Side-chain swaps in a minibinder against a DUF4873 protein

Target, a DUF4873 domain-containing protein from Pseudonocardia: MDEDDYAGPATVEVAGRELAVWARMVAVFEPTDGQTHWSGRLNSDHTLHELLDGSSTEITLRTTDGRATGKIGDPDPWGRYRVTGTGHPPFPPAPFPPAPVPLS

Starting binder: SSFLKKYGMTKEEYERDKEEFYEGYSPQMPDEENAKKLVDLIFEAFDKGEDIFDALEKNPELKKYFDSLSEDVKLNLQFAMNTANDYIKALAQ

Co-folded model of the target and the binder:
């Protein structure tokens, strides 16, 4: 069963505005490119929708424990926007699950 | 349900998605029983491919509950409901 690494409040910085949203996010280390990829969904927010105005764009996503720039893209049928990024995620890493293949 | 098949969603995914939807709004939705019934109604209408606002209008008690919510949460729910309605209409064409 898929589990989120983070579920809770976050702040989206976009178009010179800051919006409080509820976010569910996960980070996965990808051995094929040697980088951490993070992604998630932001709960439906009418103000966020108006600010995006149908465009995909870069955003900054913050929680109390992290901050990262990523991209915001297509909403799901409920208007929950997908966010993605590479590198250090905007939330604390999950407790040490068994790692798949180590770096090398 | 026939709409879940068209959308490609298992029953388990549907129930998880509904719980996640509720959790995202629950701090702004007083009266847990009515809040959960409202989310149930929204998801059932989506599953049936029914206009979600029409479904809400057919339930006067939940419509009254919805109208009593703060403007911010109403606007967020209305946005979600409108988005889902557009998705239903797109799949029907």
């Amino acid at each position: 069963m898929d589990e989120d690494d983070y579920a809770g409040p976050a702040t989206v910085e976009v178009a010179g505005r800051e919006l409080a949203v509820w976010a569910r996010m996960v980070a996965v280390f990808e051995p094929t490119d040697g980088q951490t990829h993070w992604s998630g969904r932001l709960n439906s927010d009418h103000t966020l929708h108006e600010l995006l105005d149908g465009s995909s764009t870069e955003i900054t996503l913050r929680t109390t424990d992290g901050r990262a720039t990523g991209k915001i893209g297509d909403p799901d049928p409920w208007g929950r926007y997908r966010v993605t990024g590479t590198g250090h995620p905007p939330f604390p890493p999950a407790p040490f699950p068994p790692a798949p293949v180590p770096l090398s | 349900s026939s709409f879940l098949k068209k959308y490609g969603m298992t029953k388990e995914e549907y129930e998880r998605d509904k719980e996640e939807f509720y959790e995202g709004y629950s701090p702004q939705m007083p009266d847990e029983e009515n809040a959960k019934k409202l989310v149930d109604l929204i998801f059932e209408a989506f599953d049936k491919g029914e206009d979600i606002f029409d479904a809400l209008e057919k339930n006067p008690e939940l419509k009254k509950y919805f109208d009593s919510l703060s403007e911010d949460v109403k606007l967020n729910l209305q946005f979600a409901m409108n988005t889902a309605n557009d998705y239903i209409k797109a799949l029907a064409q």

The site includes the target's loop around Pro77 and Trp78, the stretch from Asn43 to His49, and Arg24 on a strand. All structures and binding outcomes here are computational estimates, and none has been measured. Each mutant is made from the running best, initially the starting binder, and compared with it. Residues belong to the binder unless assigned to the target.

Mutant 1. Asp72, in helix 6, hydrogen-bonds to target His46. How does Asp72→Ala change affinity? Result: It is predicted to lower it. Alanine makes no steady contact, and the missing hydrogen bond is the likely cost.

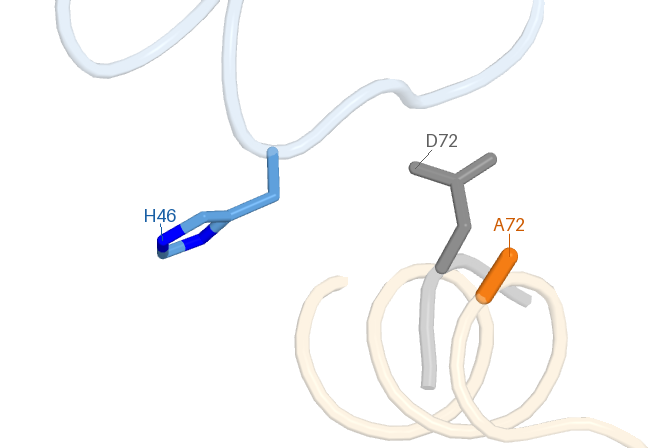
Asp72→Ala near target His46, with the old side chain gray, the new one orange and target residues blue. In every panel, a dashed line is a polar contact in that particular model; the description keeps to bonds found in a majority of the models.

Mutant 2. Glu20, in helix 2, forms a salt bridge with target Arg24 near target Asp4; Phe46, in helix 3, touches target Trp78. Would Glu20→Ile/Phe46→Tyr help or hurt? Result: Neither, really, by prediction. Both new residues keep the packing, and losing an attraction may be offset by losing a repulsion from Asp4.

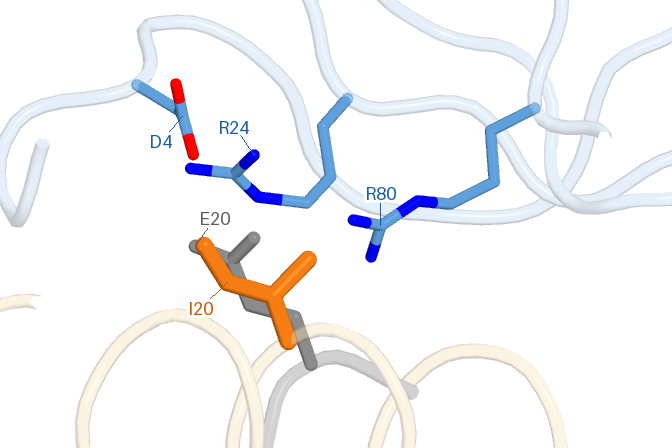
Glu20→Ile with target Asp4, Arg24 and Arg80.

Mutant 3. Ile42 (helix 3) and Ala80 (helix 6) both lie against target Trp78. True or false: Ile42→Trp/Ala80→Gly binds less tightly than the running best. Result: False; predicted binding is roughly equal. Trp42 keeps the contact, while Gly80 only grazes the target. Met9 and Asp17 gain contact with Trp78 as Thr83 and Ala84 lose it, perhaps an even trade.

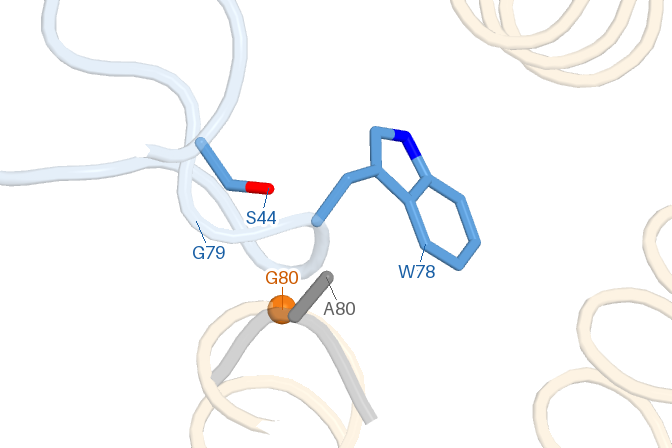
Ala80→Gly with target Ser44, Trp78 and Gly79.

Mutant 4. Asp72 bonds to target His46; Ala84, in helix 6, touches target Trp78 and shares a backbone hydrogen bond with target Pro77. How does Asp72→Glu/Ala84→Thr change affinity? Result: It is predicted to raise it, making this the running best. Glu72 keeps the His46 bond despite nearby target Asp45, and Thr84 adds a hydrogen bond to Pro77's backbone. That hydroxyl plausibly helps, though neither swap is tested alone.

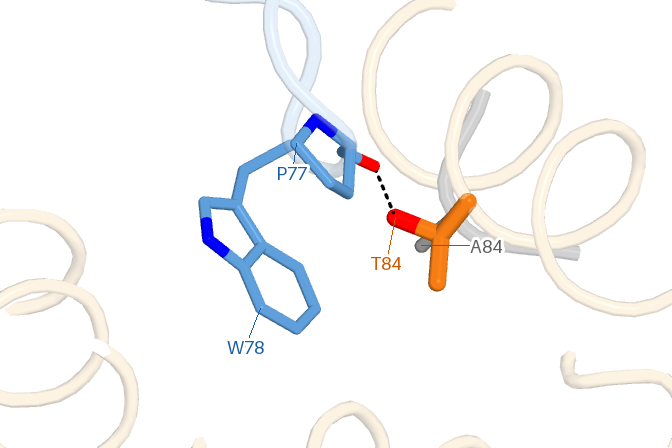
Ala84→Thr with target Pro77 and Trp78.

Mutant 5. Tyr25, in helix 2, hydrogen-bonds to target Ser44, Ala80 skims the target, and Tyr87, in helix 6, rests on target Pro77. Would Tyr25→Phe/Ala80→Ile/Tyr87→Arg help or hurt? Result: Hurt, and badly, in the prediction. Ile80 presses on target Ser44 and Trp78, Phe25 and Arg87 make only glancing contact, and Gly24 loses its backbone bond to target Asn43. Crowding at 80 or losing the ring at 87 could be responsible.

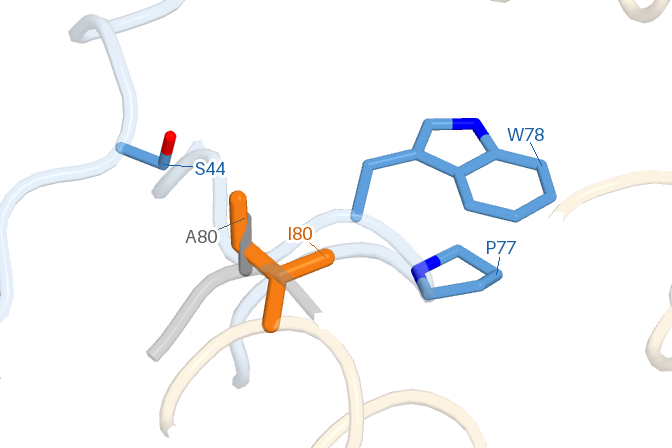
Ala80→Ile with target Ser44, Pro77 and Trp78.

Mutant 6. Asp17, in helix 2, sits near target Asp76, hydrogen-bonds to target Trp78 and forms a salt bridge with target Arg80. True or false: Asp17→Phe binds less tightly than the running best. Result: True; predicted binding is far weaker. No reliable docked arrangement emerges, probably because a bulky nonpolar ring can supply neither polar interaction.

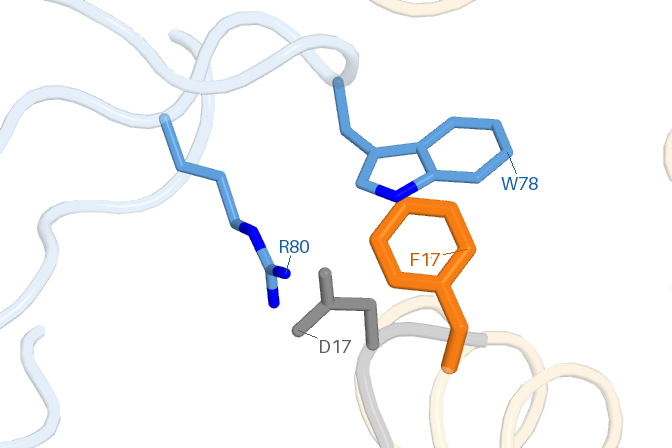
Asp17→Phe with target Trp78 and Arg80.

Mutant 7. Glu19, in helix 2, has no lasting target contact; Phe43, in helix 3, lies against target Trp78. How does Glu19→Ala/Phe43→Leu change affinity? Result: It is expected to lower it. Ala19 stays clear and Leu43 still reaches Trp78, but Thr84 loses its contact there. Leucine may support the indole less well, although Ala19 could contribute.

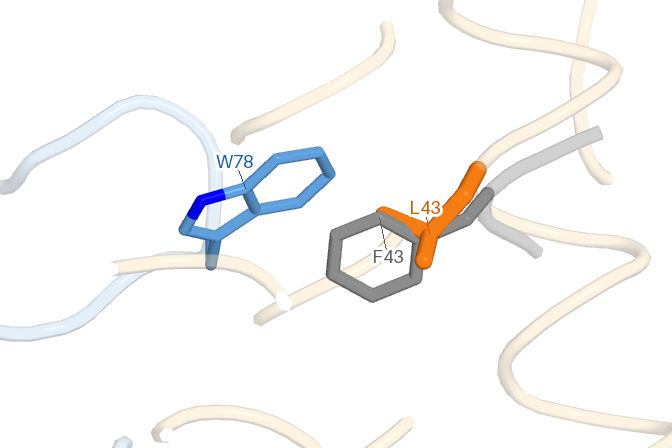
Phe43→Leu with target Trp78.

Mutant 8. Tyr25 hydrogen-bonds to target Ser44 and its backbone. Would Tyr25→Phe alone help or hurt? Result: Help, by prediction, and it becomes the running best. Phe25 settles against target Asn43 and Ser44, suggesting that close packing is worth more here than the hydroxyl's bonds. Mutant 5's loss therefore probably involves its other swaps.

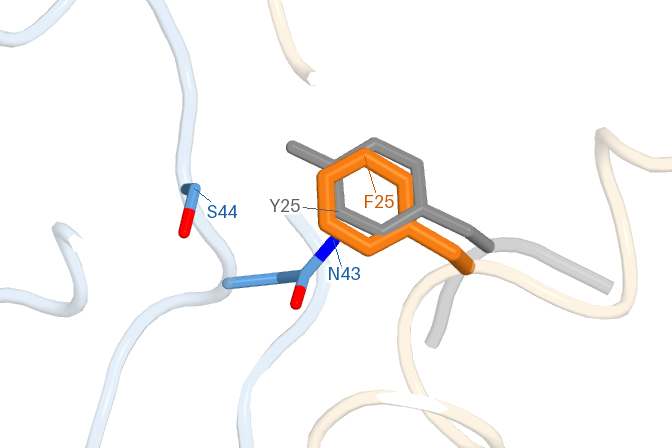
Tyr25→Phe with target Asn43 and Ser44.

Mutant 9. Arg16, in helix 2, sits near the like-charged target Arg41; Ile52 (helix 4) and Asn59 (a loop) make no steady target contact. True or false: Arg16→Lys/Ile52→Val/Asn59→Asp binds less tightly than the running best. Result: False; it is predicted to bind more tightly and becomes the running best. Lys16 brushes target Asp2, Val52 and Asp59 stay clear, and Tyr7 and Phe46 gain contact with target Pro77. Reduced repulsion may help, but no swap can be credited separately.

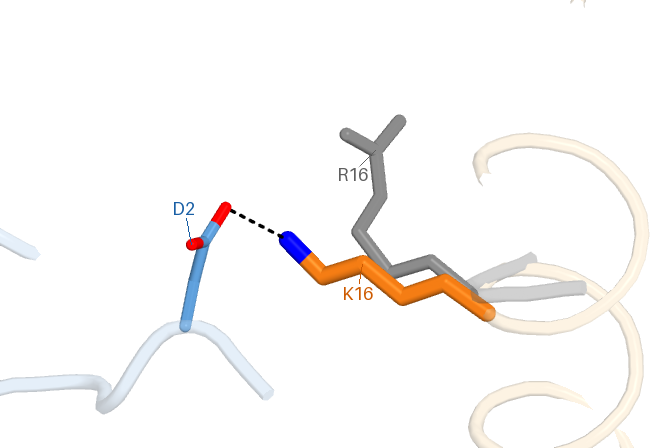
Arg16→Lys with target Asp2.

Mutant 10. Tyr7, in helix 1, leans on target Pro77. How does Tyr7→Trp change affinity? Result: It probably leaves it unchanged, according to the model. Trp7 makes the same contact, so either aromatic ring seems to suit the proline.

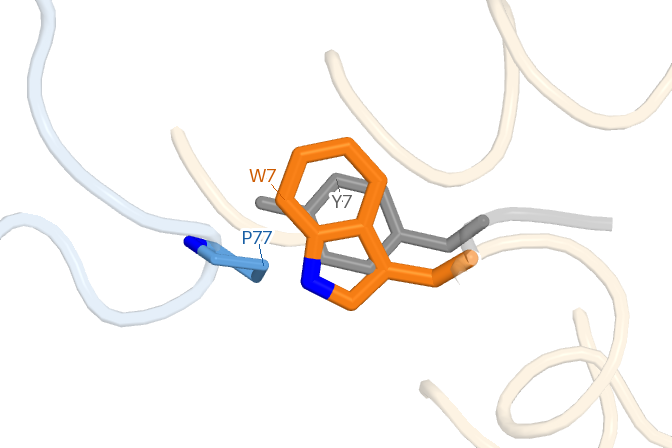
Tyr7→Trp with target Pro77.

Mutant 11. Glu20 now forms a salt bridge with target Arg80, touches target Arg24 and remains near target Asp4. Would Glu20→Thr help or hurt? Result: Neither, as modelled. Thr20 keeps the Arg24 contact and hydrogen-bonds to Arg80. As in mutant 2, the charge here appears dispensable.

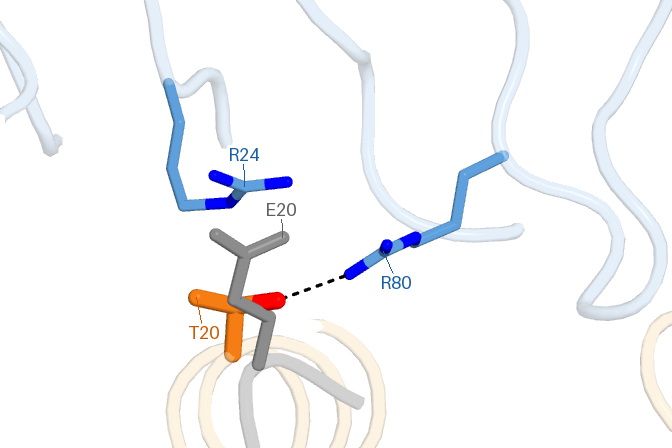
Glu20→Thr with target Arg24 and Arg80.

Mutant 12. Phe46 covers target Pro77 and Trp78. True or false: Phe46→Lys binds less tightly than the running best. Result: True, by a large predicted margin. Lys46 reaches both residues, but Tyr7 loses Pro77 and Met9 loses Trp78. A flexible, charged chain probably suits this nonpolar patch poorly, whereas mutant 2's tyrosine preserves a ring.

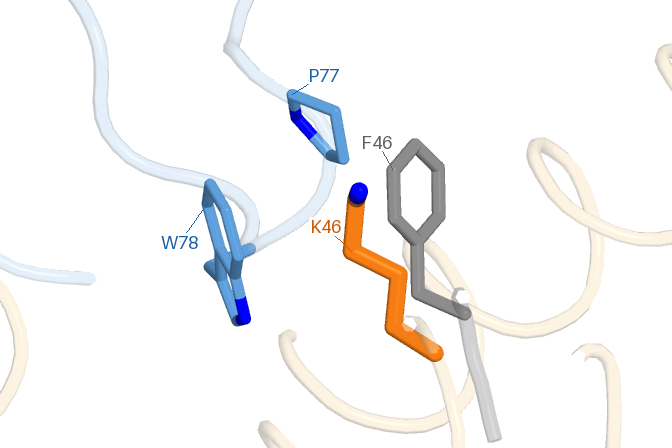
Phe46→Lys with target Pro77 and Trp78.

Mutant 13. Met9, in a loop, touches target Trp78, and Asp17 bonds to target Trp78 and Arg80. How does Met9→Glu/Asp17→Ile change affinity? Result: It is predicted to lower it sharply. Neither new residue holds a contact, the binder shifts, and Glu72 loses target His46. Given mutant 6, removing Asp17 may be explanation enough.

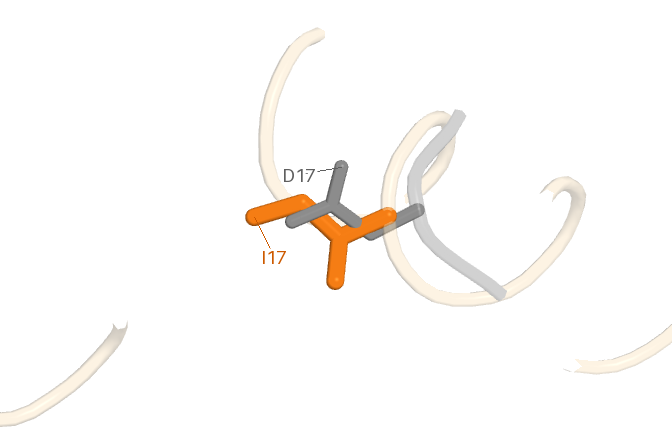
Asp17→Ile with the old binder overlaid on the mutant's pose and no target residue close enough to draw.

Mutant 14. Along helix 2, Asp17 bonds to target Trp78 and Arg80, Phe21 touches Trp78, and Glu23 forms a salt bridge with target Arg24. Would Asp17→Pro/Phe21→Tyr/Glu23→Asp help or hurt? Result: Hurt greatly, by prediction, leaving no dependable pose. Proline removes the carboxylate and may distort the helix; the other swaps cannot be judged separately.

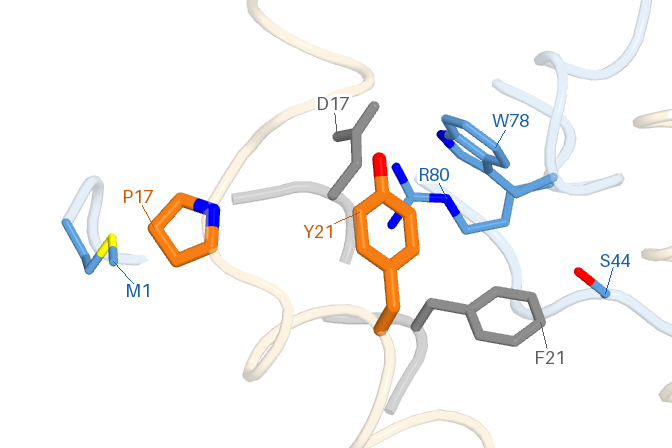
Asp17→Pro and Phe21→Tyr overlaid on the earlier pose, with target Met1, Ser44, Trp78 and Arg80.

Mutant 15. Phe43 touches target Trp78; Phe79, in helix 6, nestles among target Asp45, His46, His49, Gly79 and Tyr81; Thr84 bonds to target Pro77. True or false: Phe43→Ile/Phe79→Tyr/Thr84→Leu binds less tightly than the running best. Result: True; predicted binding is much weaker. Ile43 loses Trp78 and Leu84 keeps only the backbone-to-backbone bond with Pro77. These losses may outweigh Tyr79's new hydrogen bond to the backbone of target Gly79.

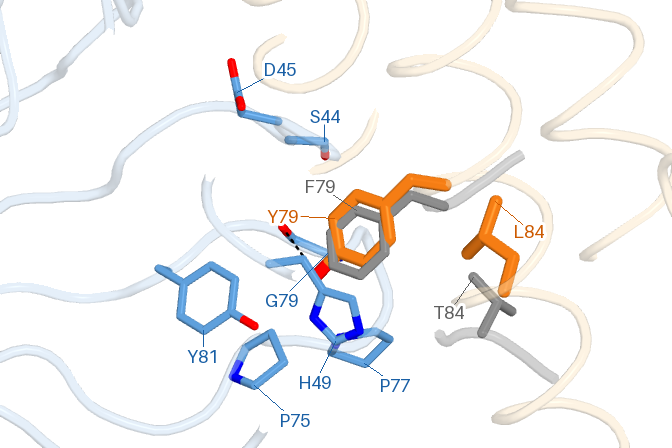
Phe79→Tyr and Thr84→Leu with target Ser44, Asp45, His49, Pro75, Pro77, Gly79 and Tyr81.

Mutant 16. Tyr7 rests on target Pro77, and Phe79 lies beside target His46 and His49. How does Tyr7→Asp/Phe79→His change affinity? Result: It is expected to lower it. Asp7 hardly reaches Pro77, while His79 keeps much of the packing and bonds to target Gly79's backbone. Reduced nonpolar surface at either position could explain the loss.

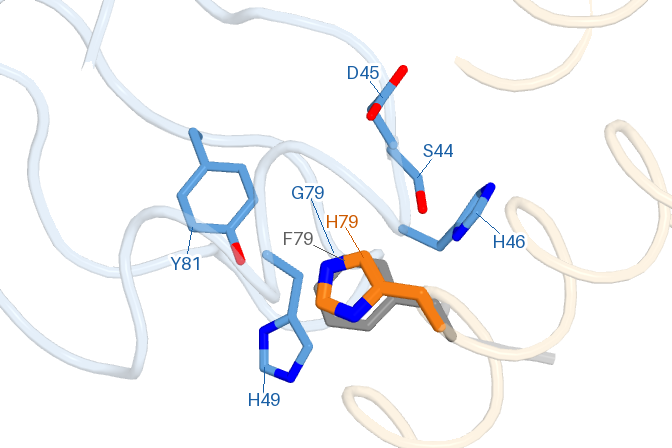
Phe79→His with target Ser44, Asp45, His46, His49, Gly79 and Tyr81.

Mutant 17. Gly24's backbone, in helix 2, bonds to target Asn43; Phe46 covers target Pro77 and Trp78; Asn76, in helix 6, bonds to target His46's backbone. Would Gly24→Lys/Phe46→Val/Asn76→Glu help or hurt? Result: Hurt severely, as modelled, with no trustworthy complex. Crowding at 24, the missing ring at 46 or a negative charge near target Asp45 could each contribute.

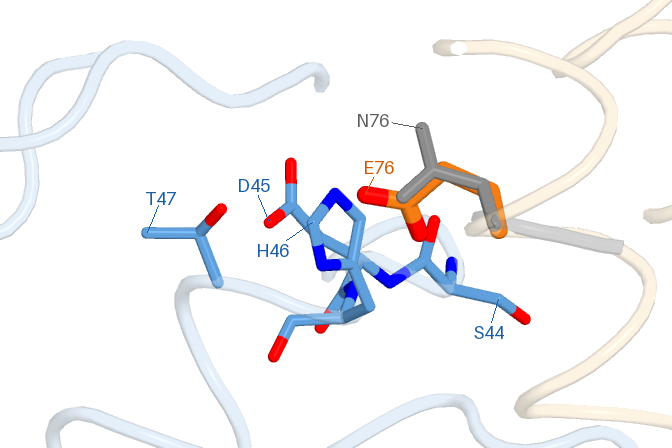
Asn76→Glu overlaid on the earlier pose, with target Ser44, Asp45, His46 and Thr47.

The overall best is mutant 9, which carries Arg16→Lys/Tyr25→Phe/Ile52→Val/Asn59→Asp/Asp72→Glu/Ala84→Thr. It has a confidently modelled interface and is predicted to bind far better than the starting binder.

Final binder: SSFLKKYGMTKEEYEKDKEEFYEGFSPQMPDEENAKKLVDLIFEAFDKGEDVFDALEKDPELKKYFDSLSEEVKLNLQFAMNTTNDYIKALAQ

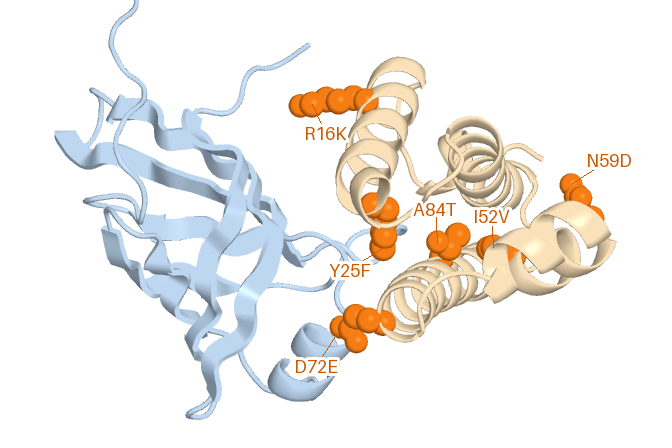
The final complex, with the target pale blue, the binder pale orange and side chains that differ from the start as orange spheres.

The predictions favor a largely aromatic cradle for target Pro77 and Trp78, built from Tyr7, Met9, Phe21, Phe43, Phe46 and Tyr87. They also favor aspartate at 17 for target Trp78 and Arg80, a hydrogen-bonding acid at 72 for target His46, and phenylalanine at 25 against target Ser44. With less certainty, since the swaps come in groups, they favor threonine at 84, phenylalanine at 79 and small residues at 24 and 80. Position 20 tolerates uncharged side chains, and position 7 accepts tryptophan. The clearest things to avoid are replacing Asp17 with a nonpolar residue, putting lysine at 46 and stripping the polar group from 72.